# A nanobody against a DUF5615 family PIN-like protein

A helix-borne leucine, lying beside a β-strand, marked the binding site on the target, a DUF5615 family PIN-like protein from Hyphomicrobiales. The binder was a 112-residue nanobody, numbered here sequentially along its chain rather than by an antibody scheme. All structures and outcomes were computed from predicted models of the interface, and none was measured.

Target sequence: MRVLVDAQLPPRLAHRLKELGHDATHVFEPGLATAKDDVIWEQALVRRAALITKDRDFVTLRVAKQSGPQIIWLRLGNCDTNSLIDRITGSLDLVIAAVDRGEGVIEVIPQ

Starting nanobody: EVQLVESGGGLVQAGGSLRLSCVASGITIYYHTMAWYRQPPGNERDWVATINRYIITSADSVKGRFTVSRDNAKNTLYLQMNSLEPEDTATYYCWDENTKIWGQGTLVTVSS

That leucine was the target's Leu94. The starting nanobody met it with Tyr54 and Ile55 of the CDR2 loop, while the backbones of Tyr54 and Ile56 hydrogen-bonded to the target's strand at Ile109 and Glu107. Each round edited the current lead, the best design up to that point, and was judged against it.

## CDR2 along the target's strand

Round 1 put proline in place of the binder's Ile55, which had rested against the target's Leu94, Ile106 and Val108. The edit was predicted to be very harmful and was dropped. The variant could not be placed reliably on the target. Proline restricts the backbone and reaches less far than isoleucine, so it probably both distorted the loop and left the hydrophobic patch uncovered.

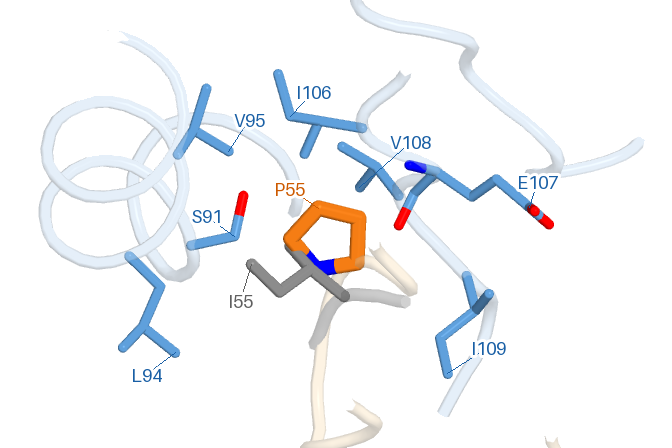
Proline in place of Ile55, laid onto the earlier pose near Leu94, Ile106 and Val108, with the old side chain gray, the new one orange and target residues blue. Dashes in these pictures mark polar contacts in a single prediction; a bond that most other predictions lack is treated as absent in the text.

Round 2 placed isoleucine at the binder's Thr57 and asparagine at Ser58. Thr57 had hydrogen-bonded to the target's Glu103 and touched Ile106, while Ser58 only grazed Val105. Together the edits were predicted to be helpful, and the variant became the current lead. Ile57 leaned on Glu103 without the hydrogen bond, and Asn58 brushed Glu103 and Glu107. These contacts did not explain the gain, and neither edit could be credited alone.

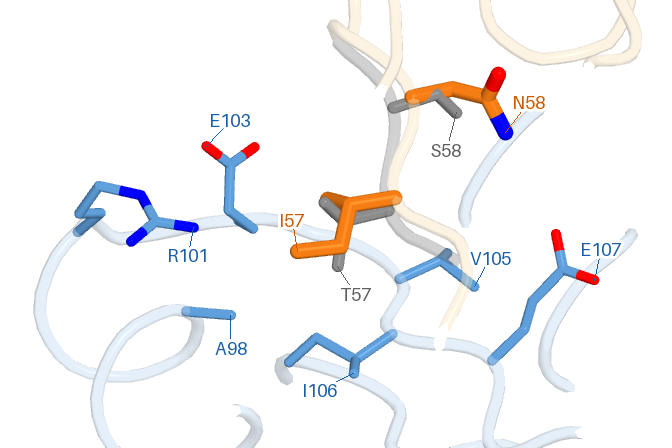
Isoleucine in place of Thr57 and asparagine in place of Ser58, near the target's Glu103, Val105, Ile106 and Glu107.

In round 3, phenylalanine took the place of the binder's Asn58 and its faint contacts with the target's Glu103 and Glu107. The prediction was of severe harm, so asparagine stayed. No dependable pose emerged. A large nonpolar ring may have been a poor neighbor for acidic side chains that need water or polar partners.

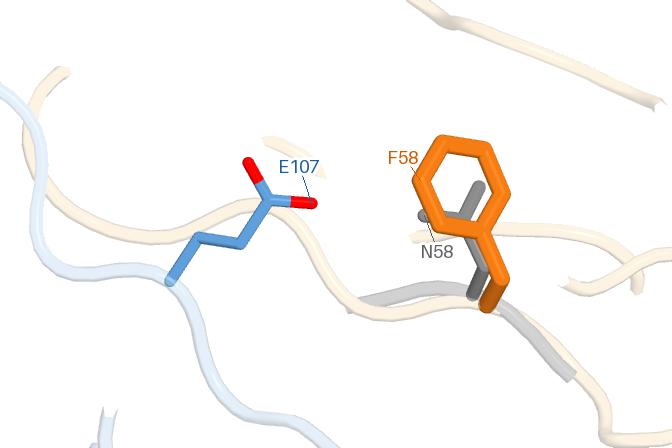
Phenylalanine in place of Asn58, laid onto the earlier pose beside the target's Glu107.

Round 4 tried threonine in place of the binder's Ile56, which had paired its backbone with the target's Glu107 and lain against Glu107 and Ile109. This was predicted to be helpful and was carried forward. The pose shifted, and Thr56 paired with Ile109, two residues farther along the strand. The binder's Tyr37 gained a hydrogen bond to the target's Arg101, Trp47 settled against that arginine, and Thr33 reached Leu94. In exchange, Tyr54 left Ser91 and Leu94, and Arg53 lost its backbone bond to Arg87. The small polar side chain probably allowed an alignment that drew more of the framework into the interface.

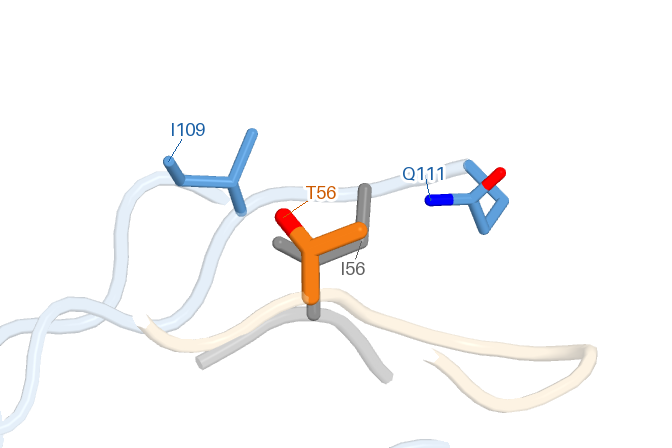
Threonine in place of Ile56 near the target's Ile109 and Gln111, with the old binder laid onto the new pose.

## The helix face and the neighboring strand

Round 5 introduced tyrosine in place of the binder's Asn52, which had hydrogen-bonded to the target's Ser91 and the backbone of Gly90 while touching Leu94. A strongly harmful effect was predicted, and the edit was discarded. The model found no convincing placement. Asparagine's short amide could bond close to the helix, where a tyrosine ring probably had too little room.

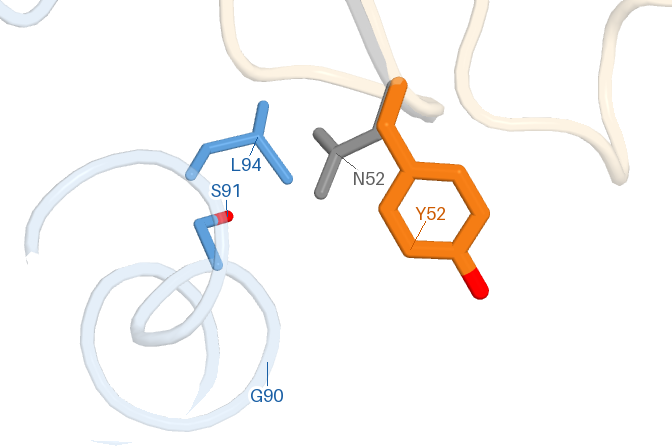
Tyrosine in place of Asn52, laid onto the earlier pose by the target's Gly90, Ser91 and Leu94.

Round 6 set isoleucine in place of the binder's Tyr54, which now lay against the target's Arg87 and Gly90 and paired its backbone with Gln111. This was predicted to be very harmful, and tyrosine remained. Ile54 kept those same contacts. Elsewhere Asn58 gained backbone pairing with Glu107, Asn52 lost its bond to Gly90, and the binder's Asp60 drew away from the like-charged Glu103. Such mixed changes did not account for the loss. Isoleucine branches right beside the backbone, which may have been awkward so near the helix.

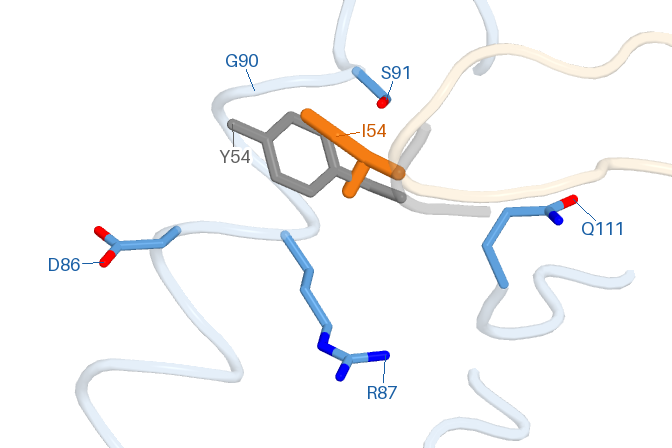
Isoleucine in place of Tyr54, near the target's Arg87, Gly90 and Gln111.

Glycine replaced the binder's Ile55 in round 7. In the shifted pose, that isoleucine had been touching the target's Ser91, Leu94 and Val108. The edit was predicted to do great harm and was not kept. The resulting pose was too uncertain to interpret. Removing the side chain presumably emptied the space between helix and strand and made the loop more flexible.

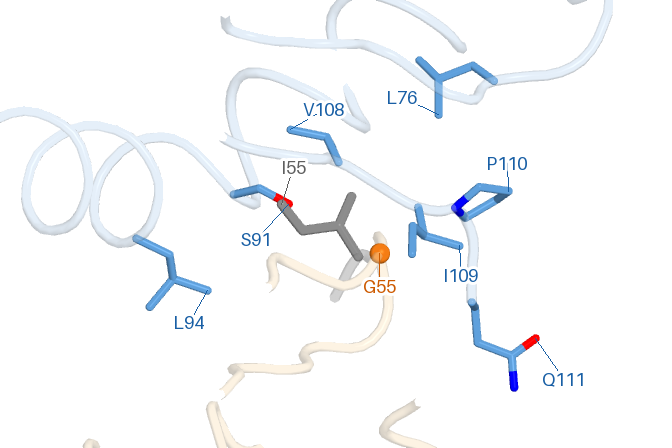
Glycine in place of Ile55, near the target's Ser91, Leu94 and Val108.

Round 8 put valine in place of the binder's Thr56, the backbone partner of the target's Ile109. The predicted effect was very harmful, leaving the current lead unchanged. The pose shifted back toward the original alignment, with Val56 pairing with Glu107 and lying against Glu107 and Ile109, as isoleucine had. Tyr37 lost its bond to Arg101, and Asn52 lost its bond to Gly90. Valine has nearly threonine's shape but a methyl for the hydroxyl, so polarity, more than size, seemed to have favored the newer alignment.

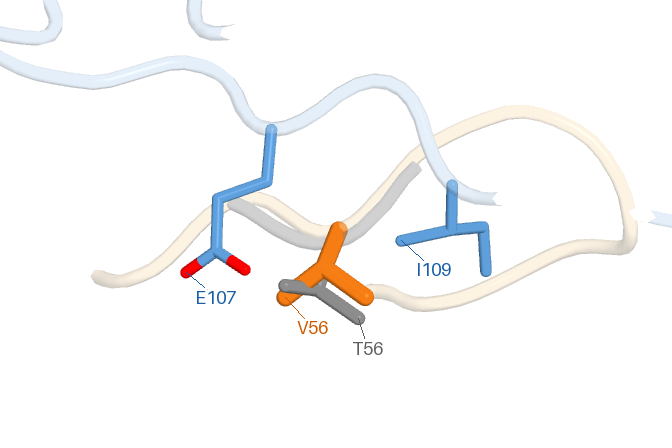
Valine in place of Thr56 near the target's Glu107 and Ile109, with the old binder laid onto the new pose.

Round 9 brought tyrosine in place of both Thr33, in the binder's CDR1, and Arg53. Thr33 had touched the target's Leu94, and Arg53 had scarcely reached Gln111. The pair was predicted to be severely harmful and was set aside. No trustworthy complex was modelled. Crowding near Leu94 was a plausible cause, but the effects of the two edits could not be separated.

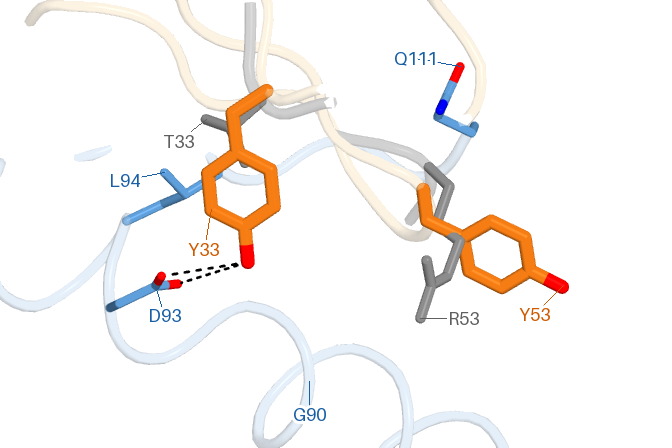
Tyrosines in place of Thr33 and Arg53, with the target's Gly90, Asp93, Leu94 and Gln111.

Round 10 returned to proline in place of the binder's Ile55, this time with the isoleucine seated against the target's Ser91, Leu94 and Val108. It was predicted to be very harmful and was rejected. As in round 1, the binder found no reliable placement, suggesting that proline's constrained backbone and short reach suited neither alignment.

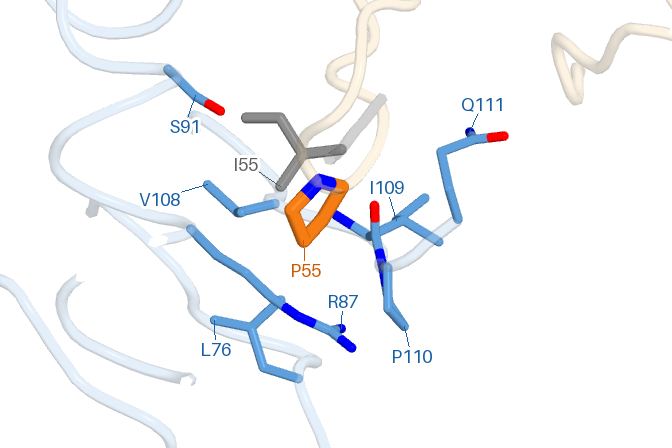
Proline in place of Ile55, laid onto the earlier pose near the target's Ser91, Val108 and Ile109.

In round 11, arginine stood in place of the binder's Thr56, which had paired with the backbone of the target's Ile109. The edit was predicted to be harmless but no improvement, so threonine stayed. The pose shifted, and Arg56 paired with Glu107 and formed a salt bridge to it, while sitting near the target's like-charged Arg75. Tyr37 and Trp47 lost hold of Arg101. The salt bridge, which valine could not make, may have compensated for the return to the older alignment.

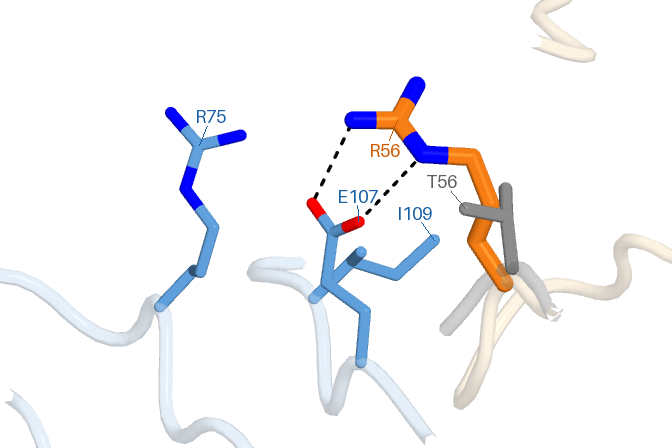
Arginine in place of Thr56 near the target's Arg75, Glu107 and Ile109, with the old binder laid onto the new pose.

## Around Arg87, Leu94 and Gln111

Round 12 tried leucine in place of the binder's Tyr54, which had contacted the target's Arg87 and Gly90 and paired with Gln111. This was predicted to be very helpful, and the variant became the current lead. Leu54 kept those contacts and added a backbone hydrogen bond to Arg87. Nearby, Ile55 reached Arg87, Thr56 touched Gln111, and Ile57 met Val95. Thr33 left Leu94, and Asn52 lost its bond to Gly90, so that bond was apparently dispensable. Leucine is smaller than tyrosine and branches farther out than isoleucine, which may have let the loop settle closer to the helix.

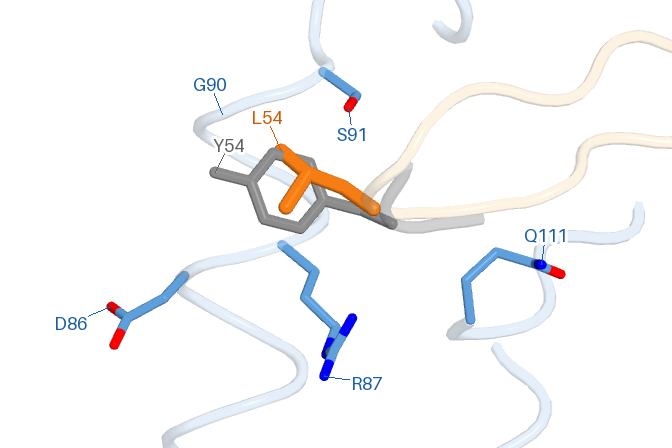
Leucine in place of Tyr54, near the target's Arg87, Gly90, Ser91 and Gln111.

Round 13 put valine in place of the binder's Ile57, which by then touched the target's Leu94, Val95, Ile106 and Val108. The prediction was helpful, and valine was carried forward. Val57 retained only the Leu94 contact, but Leu54 now reached Ser91, and Thr56's contact with Gln111 became a hydrogen bond. Trimming a methyl group may have eased a tight fit and let the neighboring residues seat better.

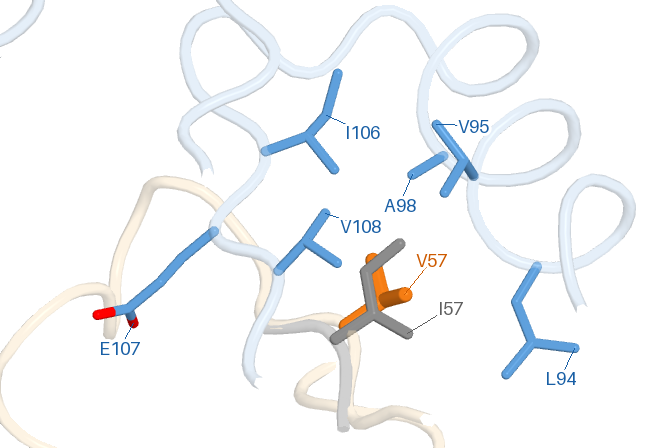
Valine in place of Ile57, near the target's Leu94, Val95, Ile106 and Val108.

Round 14 made the same substitution at the binder's Ile55, which lay against the target's Arg87, Ser91, Leu94 and Val108. It was predicted to be harmless, with no gain, and isoleucine was retained. Val55 no longer reached Leu94, and Leu54 lost Ser91, but Val57 picked up Val108. Unlike glycine or proline, valine probably preserved enough of both the hydrophobic bulk and the backbone shape.

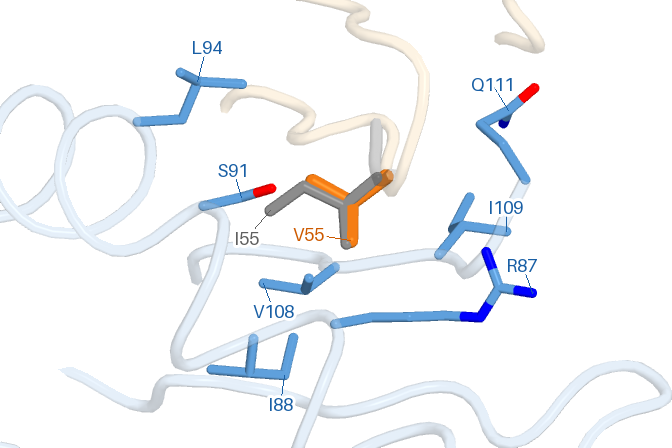
Valine in place of Ile55, near the target's Arg87, Ser91, Leu94 and Val108.

Round 15 combined histidine in place of the binder's Ile51 with methionine in place of Ile55. Ile51 had touched the target's Gln111, and Ile55 had touched Arg87, Ser91, Leu94 and Val108. The pair was predicted to be neutral and was not adopted. His51 still met Gln111, while Met55 exchanged Arg87 for Ile88. Asn52 slipped off Leu94, and Leu54 no longer lay against Arg87. Flexible, nonpolar methionine appeared able to fill the same space, although offsetting effects of the two edits could not be excluded.

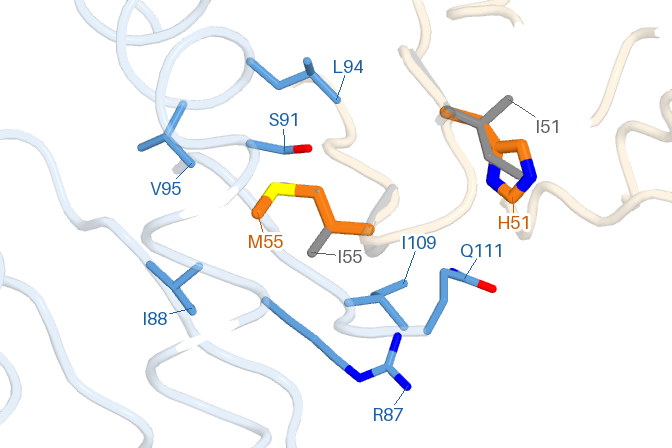
Methionine in place of Ile55 and histidine in place of Ile51, with the target's Ile88, Ser91, Leu94 and Gln111.

Round 16 placed methionine at the binder's Thr50, which had touched the target's Leu94, and serine at Ile51, which had touched Gln111. These edits were predicted to be harmful, and both were dropped. Met50 stayed against Leu94, and Ser51 hydrogen-bonded to Gln111, but Leu54 lost its packing against Arg87 and Ser91, and Ile55 left Arg87. The new bond seemingly did not repay the looser fit on the helix, though the responsible edit was unclear.

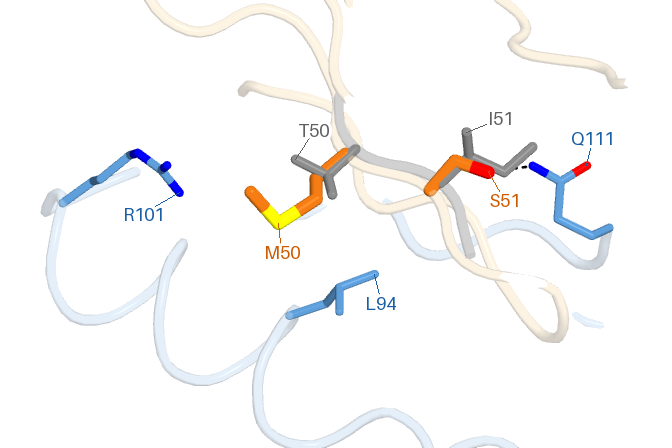
Serine in place of Ile51 and methionine in place of Thr50, with the target's Leu94, Arg101 and Gln111.

Round 17 tried phenylalanine in place of the binder's Arg53, which only skimmed the target's Arg87 and Gln111. The predicted effect was harmless but no better, so arginine remained. Phe53 was just as marginal to the interface, which probably explained why exchanging a charge for a ring mattered so little.

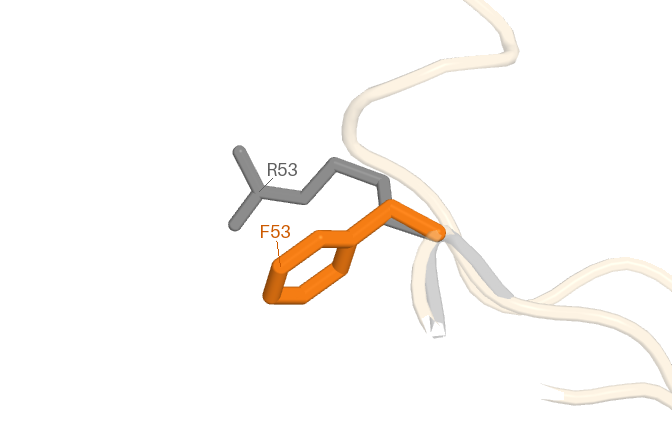
Phenylalanine in place of Arg53, with no target residue close enough to be drawn.

## The whole interface

The best design was the lead from round 13, carrying Leu54, Thr56, Val57 and Asn58. It was predicted to be far better than the starting nanobody, and its interface was modelled with confidence.

Final nanobody: EVQLVESGGGLVQAGGSLRLSCVASGITIYYHTMAWYRQPPGNERDWVATINRLITVNADSVKGRFTVSRDNAKNTLYLQMNSLEPEDTATYYCWDENTKIWGQGTLVTVSS

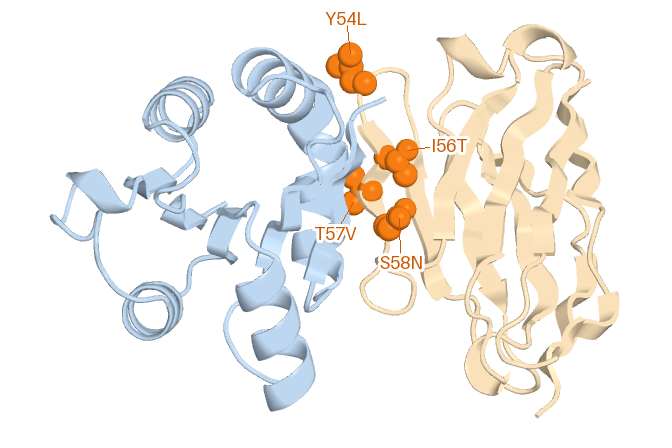
The final complex, with the target pale blue, the binder pale orange and the side chains that differ from the start shown as orange spheres.

The predictions favored a CDR2 that paired with the target's strand while covering the adjacent helix. The backbones of binder positions 54, 56 and 58 bonded to the target's Gln111, Ile109 and Glu107, respectively. Position 55 needed a nonpolar side chain between Leu94 and Val108, with isoleucine or valine serving, and apparently methionine too. Leucine was preferred at 54 against Arg87, Gly90 and Ser91, and valine at 57 against Leu94.

Small polar residues suited the flanking positions: Asn52 bonding to the target's Ser91, Thr56 to Gln111, and Asn58 to Glu107. Arginine was a comparable option at 56 in a different alignment, and position 53 tolerated phenylalanine. The framework extended the interface, with Tyr37 and Trp47 on the target's Arg101, Asp60 along the backbone at Gly104 and Val105, and Lys63 and Gly64 near Glu107.

The predictions argued against proline or glycine at 55, isoleucine at 54, valine at 56, and the aromatic rings tried at 52 and 58. Overall, they favored compact side chains that let the loop lie close to both helix and strand.